# Fitting a helical minibinder to a Micrococcales cupin

An arginine lies on one of the strands of this target, a cupin from Micrococcales. Its side chain offers two kinds of contact: a greasy stem to lean against and a positive tip to pair with an acid. The binder that faces it is a helical miniprotein of 93 residues.

Target sequence: MSTITHTLQVKSHDKPDERRAPEKTLLELNHLGEYSIGRMTMQPGWTWADDIKPVVNTDSCQLLHVGYCVSGALETMLDDGTTATISSGDSYVIPPGHNARVLGDEPYVAIEVHSAADYGVPSSS

Starting binder sequence: GLLREVRAKAERLLREFRESAREIMENGPSAESKERDLGFEIQTTKNVRKSLLDRLDEGGERGEEARALRAMIRSEFQAVIEEHEALREALRQ

Folding the sequences together gives this model.
């Protein structure tokens, strides 16, 4: 039997534990025990194929994303052709095997939650 | 069955990918934006082609109809990819 012990933690995403900035992307990540929360900012013109694929070298994104869109809009398409637009106020789950692009001329800002149980891949993005 | 479902999906997605490229070219705010959005479309078209062909392989269909469907998928998806690549190349000039 495993027991999770939680402590009170508050961390600003303006001073995050980790900051990663691939092209047109800013990830501000805080580690909060068994969970991590990232604030993602992707600039207009961002596409997974141009801005992330060169770093991870896969044909589509293989990460599971669980999150909430603060502002902007993102189009995502799964490898099976299923598609959706995520916009301000939406919560989402994007399964592994997807591509994406930022829509419009505003940055896409989202909050994503990750747990150790949901990670099957390295955290390099 | 499987062949009918895959054919219907392939035909719908081919239409949607061409329609999306036209919308990108008509409505994109800049040549750079259009070029990058076409990159998204090209990669997605390749991924869907692989997914449809993998689905046919996993289903084990082997007759003449299955071979014709695989050939149609390979040929038509490649044509869409080349159309989009040509548009993307023209924007880089």
């Amino acid at each position: 039997m495993s027991t999770i012990t939680h402590t009170l933690q508050v961390k600003s995403h303006d001073k995050p534990d980790e900051r990663r900035a691939p092209e047109k992307t800013l990830l501000e990540l805080n580690h909060l025990g068994e969970y991590s929360i990232g604030r993602m900012t992707m600039q207009p013109g961002w596409t997974w194929a141009d801005d992330i694929k060169p770093v991870v070298n896969t044909d589509s994104c293989q990460l599971l994303h669980v999150g909430y869109c603060v502002s902007g809009a993102l189009e995502t398409m799964l490898d099976d052709g299923t598609t959706a637009t995520i916009s301000s106020g939406d919560s989402y789950v994007i399964p592994p095997g997807h591509n994406a692009r930022v829509l419009g001329d505003e940055p896409y800002v989202a909050i994503e939650v990750h747990s150790a149980a949901d990670y099957g891949v390295p955290s390099s993005s | 069955g499987l062949l009918r479902e895959v054919r219907a999906k392939a035909e719908r997605l081919l239409r949607e990918f061409r329609e999306s490229a036209r919308e990108i070219m008509e409505n994109g705010p800049s040549a750079e934006s259009k070029e990058r959005d076409l990159g998204f479309e090209i990669q997605t078209t390749k991924n869907v082609r692989k997914s449809l062909l993998d689905r046919l392989d996993e289903g084990g269909e082997r007759g003449e109809e299955a071979r014709a469907l695989r050939a149609m998928i390979r040929s038509e998806f490649q044509a869409v990819i080349e159309e989009h690549e040509a548009l993307r190349e023209a924007l880089r000039q």

All structures and outcomes here come from computation, and no affinity has been measured.

The arginine is target R101. In the starting model, the binder's second helix runs past it and makes most of the contacts. Binder D37 pairs with R101, binder F40 sits beside it, and binder R36 forms salt bridges with target D50 and D51. The first helix reaches target M77, D80 and G81, while the third reaches D50. Each trial makes one mutation in the running best and is compared with that design.

## Around target R101 and G45

Trial 1 makes F40H in the second helix. The phenylalanine rests against target T47, E75, N99, A100 and R101, and its backbone hydrogen-bonds to N99. The modelled interaction gets much weaker, and the variant has no reliable placement on the target. A smaller, more polar ring probably covers this patch less well.

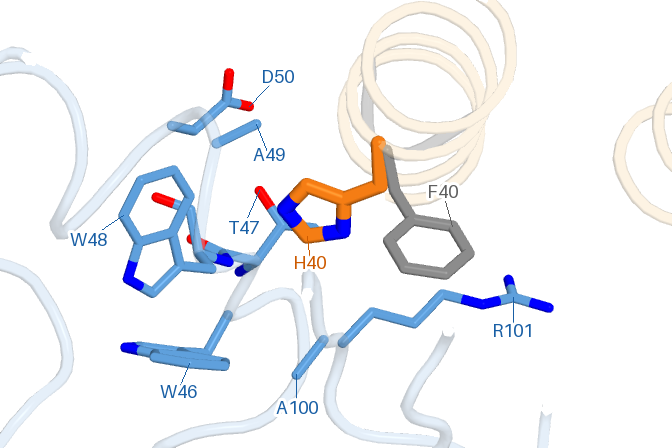
F40H overlaid on the earlier design's pose near target T47, A100 and R101, with the old side chain gray, the new one orange and target residues blue. Throughout, dashed lines are the polar contacts of just the one model drawn; the text counts only contacts that most of the models share.

Trial 2 makes I24T in the first helix, where the isoleucine only grazes target R101. The predicted effect is neutral, and the starting design remains the running best. Threonine makes no consistent contact, and binder D37 and F40 lose their packing against target R101 and E75, respectively. Position 24 seems peripheral to the interface.

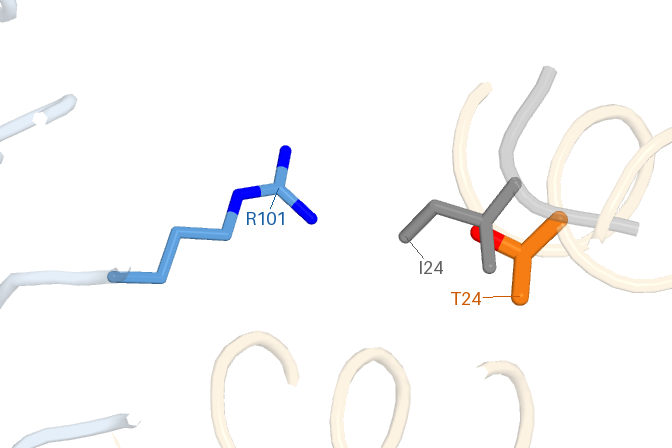
I24T beside target R101.

Trial 3 makes S33Q in the second helix, replacing a serine with no lasting target contact. The modelled interface improves, so Q33 is carried forward in a new running best. Glutamine hydrogen-bonds to the backbone of G45 in a target loop. Its extra length likely spans a gap that serine cannot, and glycine, having no side chain, leaves its backbone accessible.

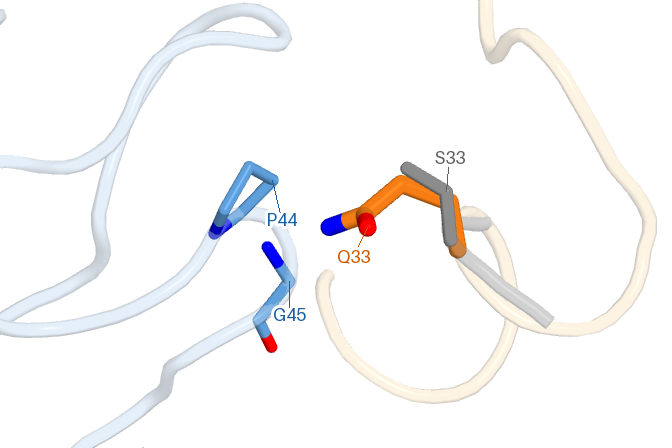
S33Q beside target P44 and G45.

Trial 4 makes D37Y. The binder's aspartate lies against target R101 and forms a salt bridge with it. This variant is a far poorer predicted binder, with no dependable pose. Aromatic rings can stack on arginine, but here that possibility apparently does not make up for the missing negative charge.

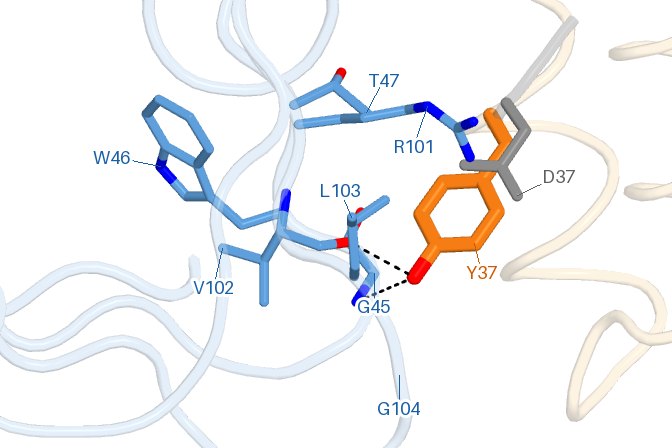
D37Y among target residues including G45, T47 and R101.

## Along the second helix

Trial 5 makes V48N, at a valine that brushes the target stretch from L78 to G81. The predicted effect is strongly negative, and the complex cannot be modelled with confidence. Such light contacts do not explain the loss. Asparagine is polar and a poor helix former, so it may disturb the binder's own structure.

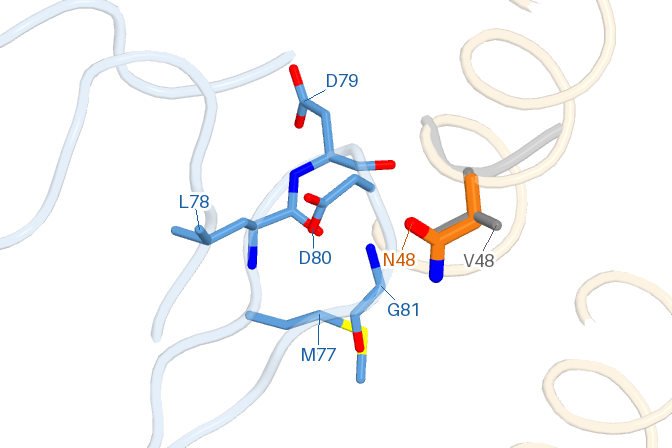
V48N overlaid on the earlier design's pose, near target L78, D79, D80 and G81.

Trial 6 makes D37N, again at the aspartate that pairs with target R101. The modelled interface deteriorates sharply, leaving no trustworthy pose. Asparagine keeps nearly the same shape while removing the charge. Together with the tyrosine result, this suggests that the charge is what position 37 contributes.

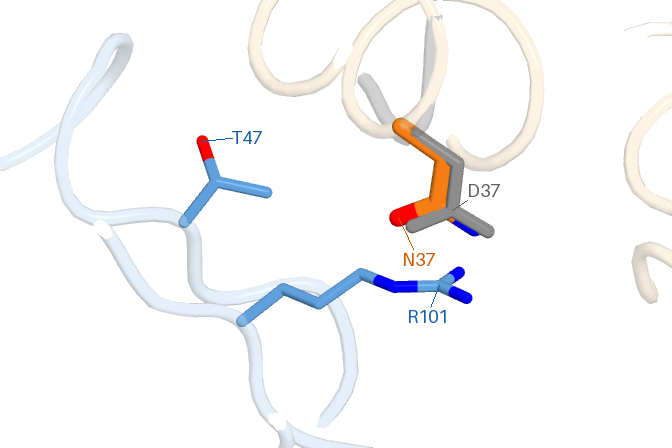
D37N overlaid on the earlier design's pose, near target T47 and R101.

Trial 7 makes T44F. In the running best, this threonine nestles against target M77 and N99. The modelled interaction becomes far weaker, and the binder's position is uncertain. Although methionine often suits an aromatic neighbour, there may be too little room for a ring between the helix and these strands.

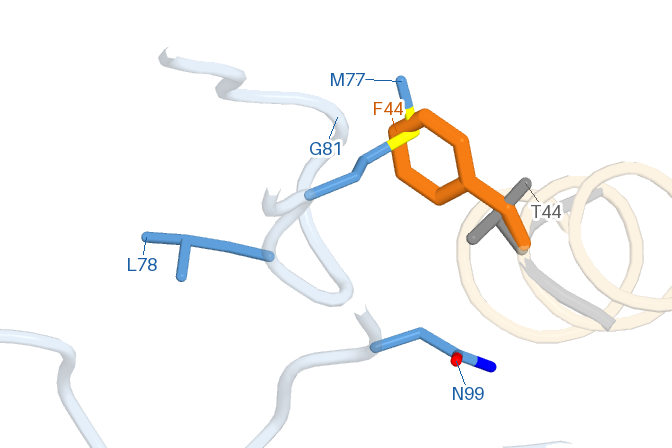
T44F overlaid on the earlier design's pose, near target M77 and N99.

Trial 8 makes N47H. The binder's asparagine hydrogen-bonds to the backbone of target D59 and rests on D79, both loop residues. The result is a much poorer predicted binder without a settled pose. Histidine can form hydrogen bonds too, but its bulkier ring probably cannot reproduce the geometry of the compact amide.

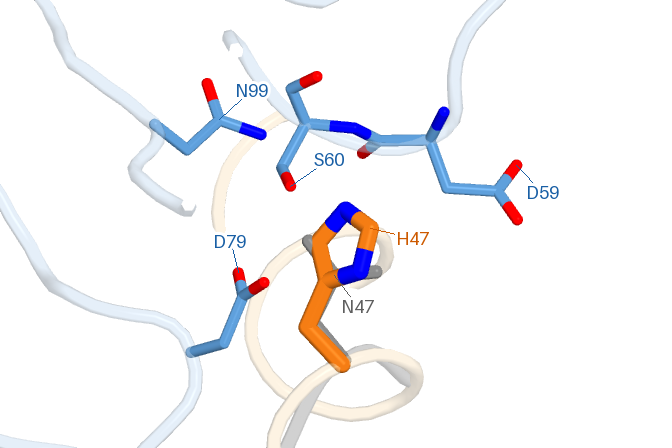
N47H overlaid on the earlier design's pose, near target D59, S60 and D79.

## The T47 patch and its surroundings

Trial 9 makes F40W, at the phenylalanine covering target T47, E75 and N99 through R101. The predicted effect is heavily negative, and no reliable arrangement emerges. Tryptophan remains aromatic and largely nonpolar, so its larger double ring is the likely obstacle.

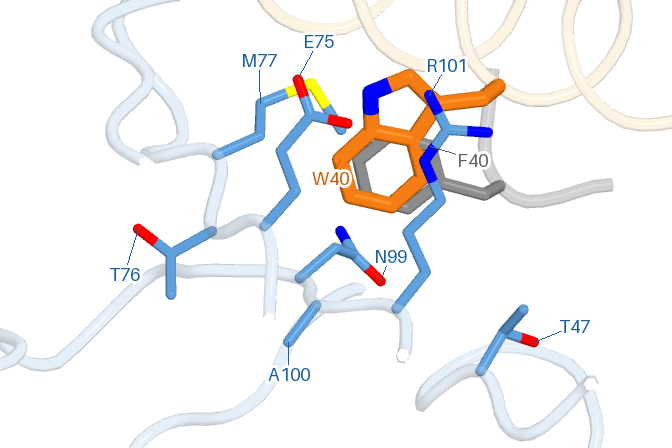
F40W among target residues including T47, E75, N99 and R101.

Trial 10 makes Q33E, changing the glutamine that hydrogen-bonds to the backbone of target G45. The modelled interface deteriorates badly, and the docking becomes doubtful. Glutamate has the same reach but cannot donate a hydrogen bond to a backbone carbonyl. Since the original serine managed without that bond, the added negative charge is probably harmful in itself.

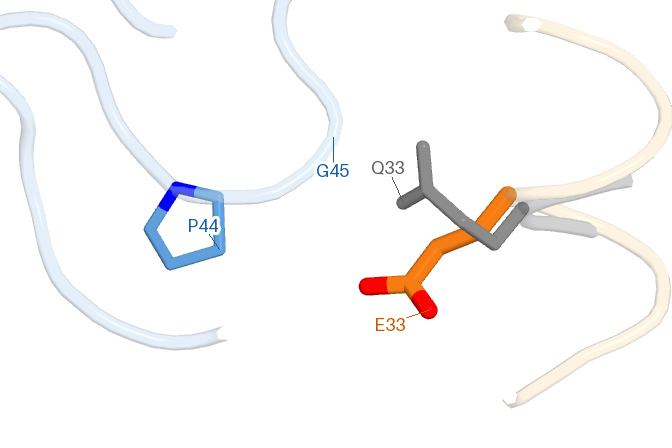
Q33E overlaid on the earlier design's pose, near target P44 and G45.

Trial 11 makes F40M, replacing the ring that lies against target T47, A100, R101 and their neighbours. The modelled interaction is much weaker, with no convincing pose. Methionine is hydrophobic but flexible, and it presumably cannot supply the broad, flat face of phenylalanine.

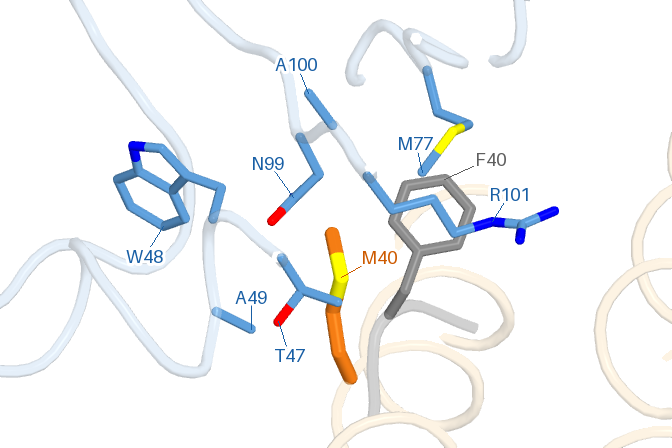
F40M among target residues including T47, A49, N99 and R101.

Trial 12 makes F40Y, adding a hydroxyl to the same ring on the target's T47 and R101 patch. Tyrosine gives a far poorer predicted binder whose placement is unresolved. The ring is otherwise unchanged, which suggests that its tip has no room, or no hydrogen-bond partner, for an extra oxygen.

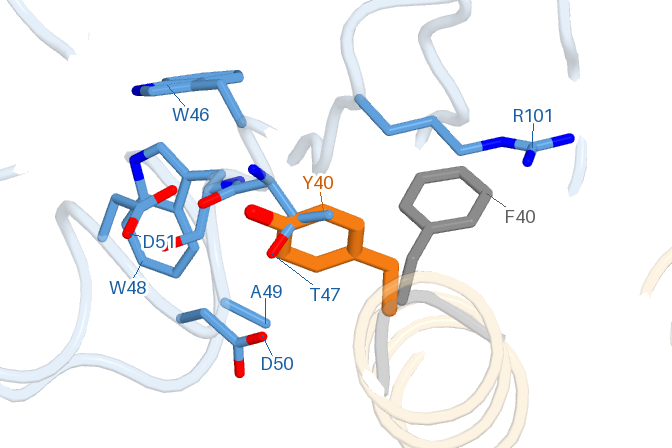
F40Y overlaid on the earlier design's pose, near target T47, A49, D50 and R101.

Trial 13 makes R88I in the third helix, where the arginine forms a salt bridge with target D50. The predicted effect is sharply negative, and the model offers no firm pose. Isoleucine has neither the reach nor the charge to pair with D50. Binder E35 also lies near that aspartate, so R88 may help to offset repulsion between the acids.

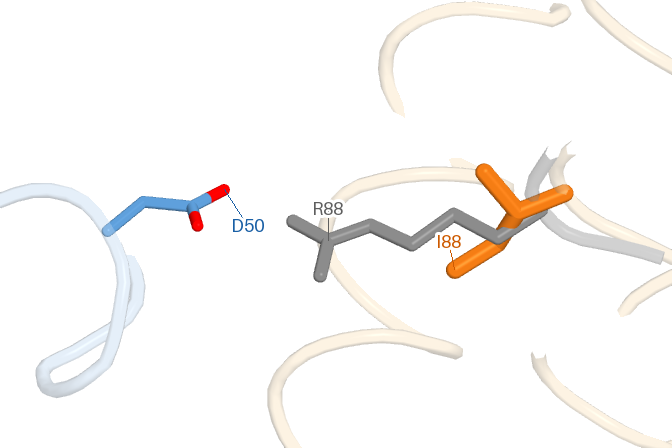
R88I overlaid on the earlier design's pose, near target D50.

## From target M77 across to R101

Trial 14 makes T44I, at the threonine touching target M77 and N99. The modelled interaction gets stronger, and I44 joins Q33 in the new running best. Isoleucine touches the same residues, while binder E41 now comes close to the like-charged target E75. A modestly larger branched side chain may fit M77 more snugly, though the contacts alone do not explain the gain.

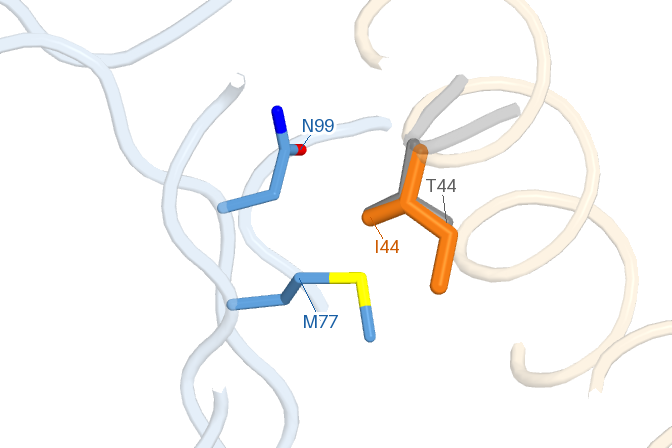
T44I beside target M77 and N99.

Trial 15 makes F40M, this time alongside I44. The phenylalanine still contacts target T47, E75, N99, A100 and R101. The modelled interface deteriorates greatly. Methionine keeps most of these neighbours but trades E75 for A49. Binder Q43 loses its hydrogen bond to the target D59 backbone, R88 loses its salt bridge with D50, and E41 is no longer near E75. These scattered changes suggest that the ring helps to seat the whole binder.

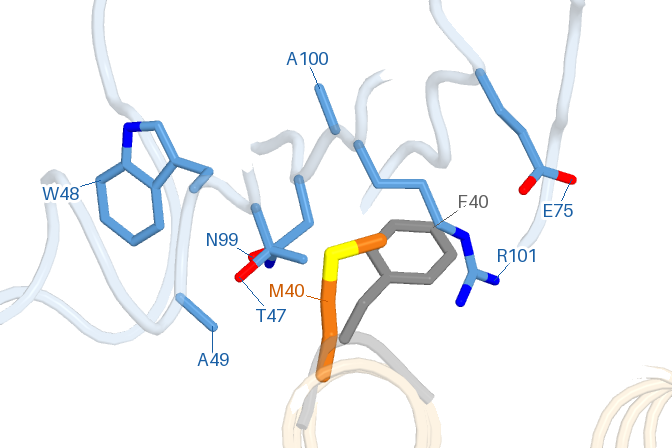
F40M among target residues including T47, A49, E75 and R101.

Trial 16 makes D37N in the design carrying I44, where the aspartate still forms its salt bridge with target R101. Once more the variant is a much poorer predicted binder with no credible pose. The gain at position 44 does not seem to make this charge dispensable.

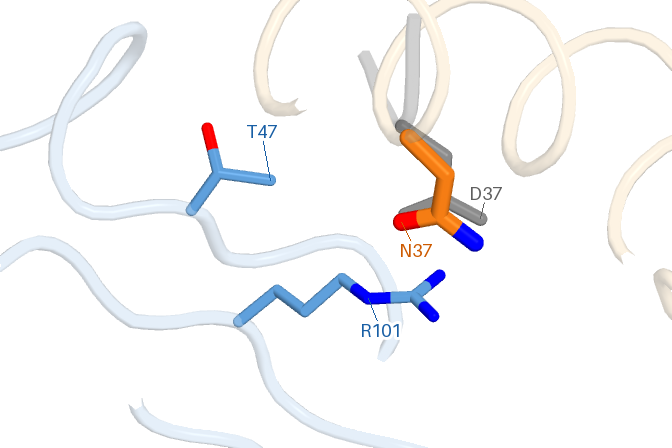
D37N beside target T47 and R101.

Trial 17 makes I44S, replacing the isoleucine that leans on target M77 and N99. The modelled interaction stays about as strong, and the running best keeps I44. Serine hydrogen-bonds to N99. The backbone of binder F40 also bonds to N99 and binder Q43 packs against target K53, while binder N47 loses a hydrogen bond to D79. The new polar contacts may compensate for lost packing, so position 44 need not be hydrophobic. Why serine matches isoleucine when threonine did not is unclear.

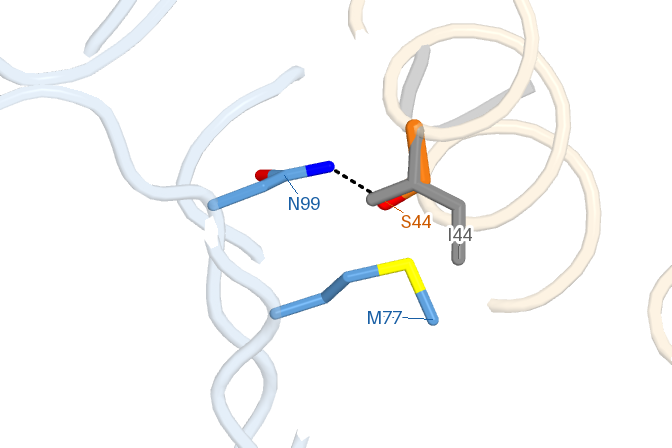
I44S beside target M77 and N99.

## The D80 loop and the central patch

Trial 18 makes K9A in the first helix. The lysine hydrogen-bonds to the backbone of target D80. The modelled interaction weakens drastically, and the binder has no well-defined position. Alanine cannot reach the loop, and it also removes a positive charge near target D79 and D80; either loss could matter.

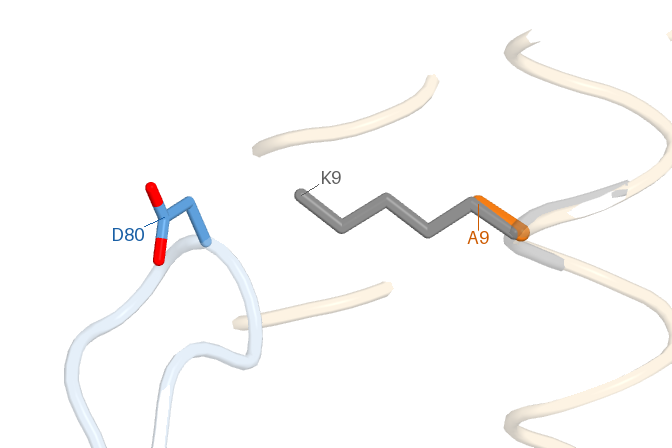
K9A overlaid on the earlier design's pose, near target D80.

Trial 19 makes F40E, at the ring that spans target T47, E75 and N99 through R101. The predicted effect is severely negative, with no reliable complex. Glutamate could in principle pair with R101, but it gives up the flat nonpolar surface and probably crowds negative charge near target E75 and binder D37.

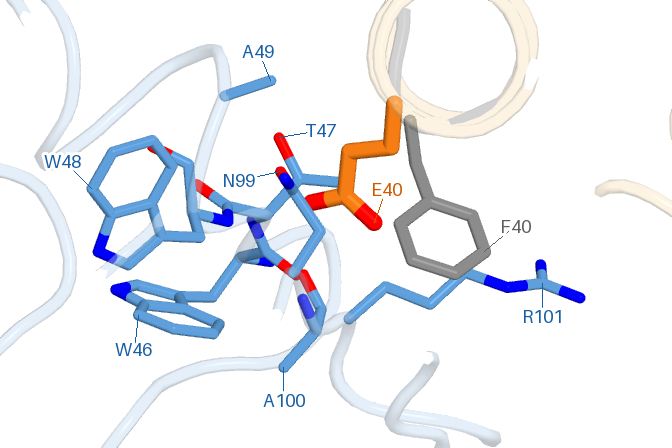
F40E overlaid on the earlier design's pose, near target T47, N99, A100 and R101.

## The whole interface

The best design overall comes from trial 14 and carries S33Q and T44I. It is a far better predicted binder than the starting design, and its interface is modelled with confidence. In this model, Q33 packs against target G45, so the hydrogen bond seen earlier may not be a constant feature.

Final binder sequence: GLLREVRAKAERLLREFRESAREIMENGPSAEQKERDLGFEIQITKNVRKSLLDRLDEGGERGEEARALRAMIRSEFQAVIEEHEALREALRQ

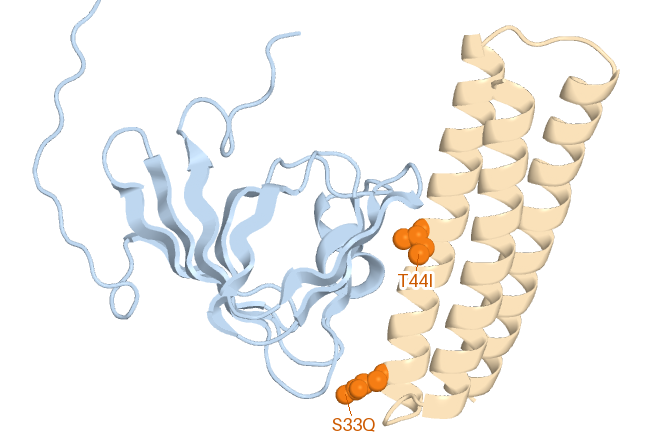
The whole final complex, with the target pale blue, the binder pale orange and the side chains changed by S33Q and T44I as orange spheres.

The predictions favor a binder whose second helix presents phenylalanine at position 40 and aspartate at 37 to the surface around target R101. Every replacement tried at either position fares much worse, including close relatives. On the same helix, they favor neutral glutamine at 33 toward target G45, asparagine at 47 between the D59 and D79 loops, and valine at 48. Position 44, facing target M77 and N99, accepts either isoleucine for packing or serine for hydrogen bonding.

On the flanking helices, the predictions favor long, positive side chains: K9 toward the target's D80 loop and R88 toward D50. Binder R36 and Q43 also make extensive contacts, but neither is tested here. The changes to avoid are swapping the ring at 40, removing the charge at 9, 37 or 88, adding an acid at 33, placing a bulky ring at 44 or 47, and putting asparagine at 48.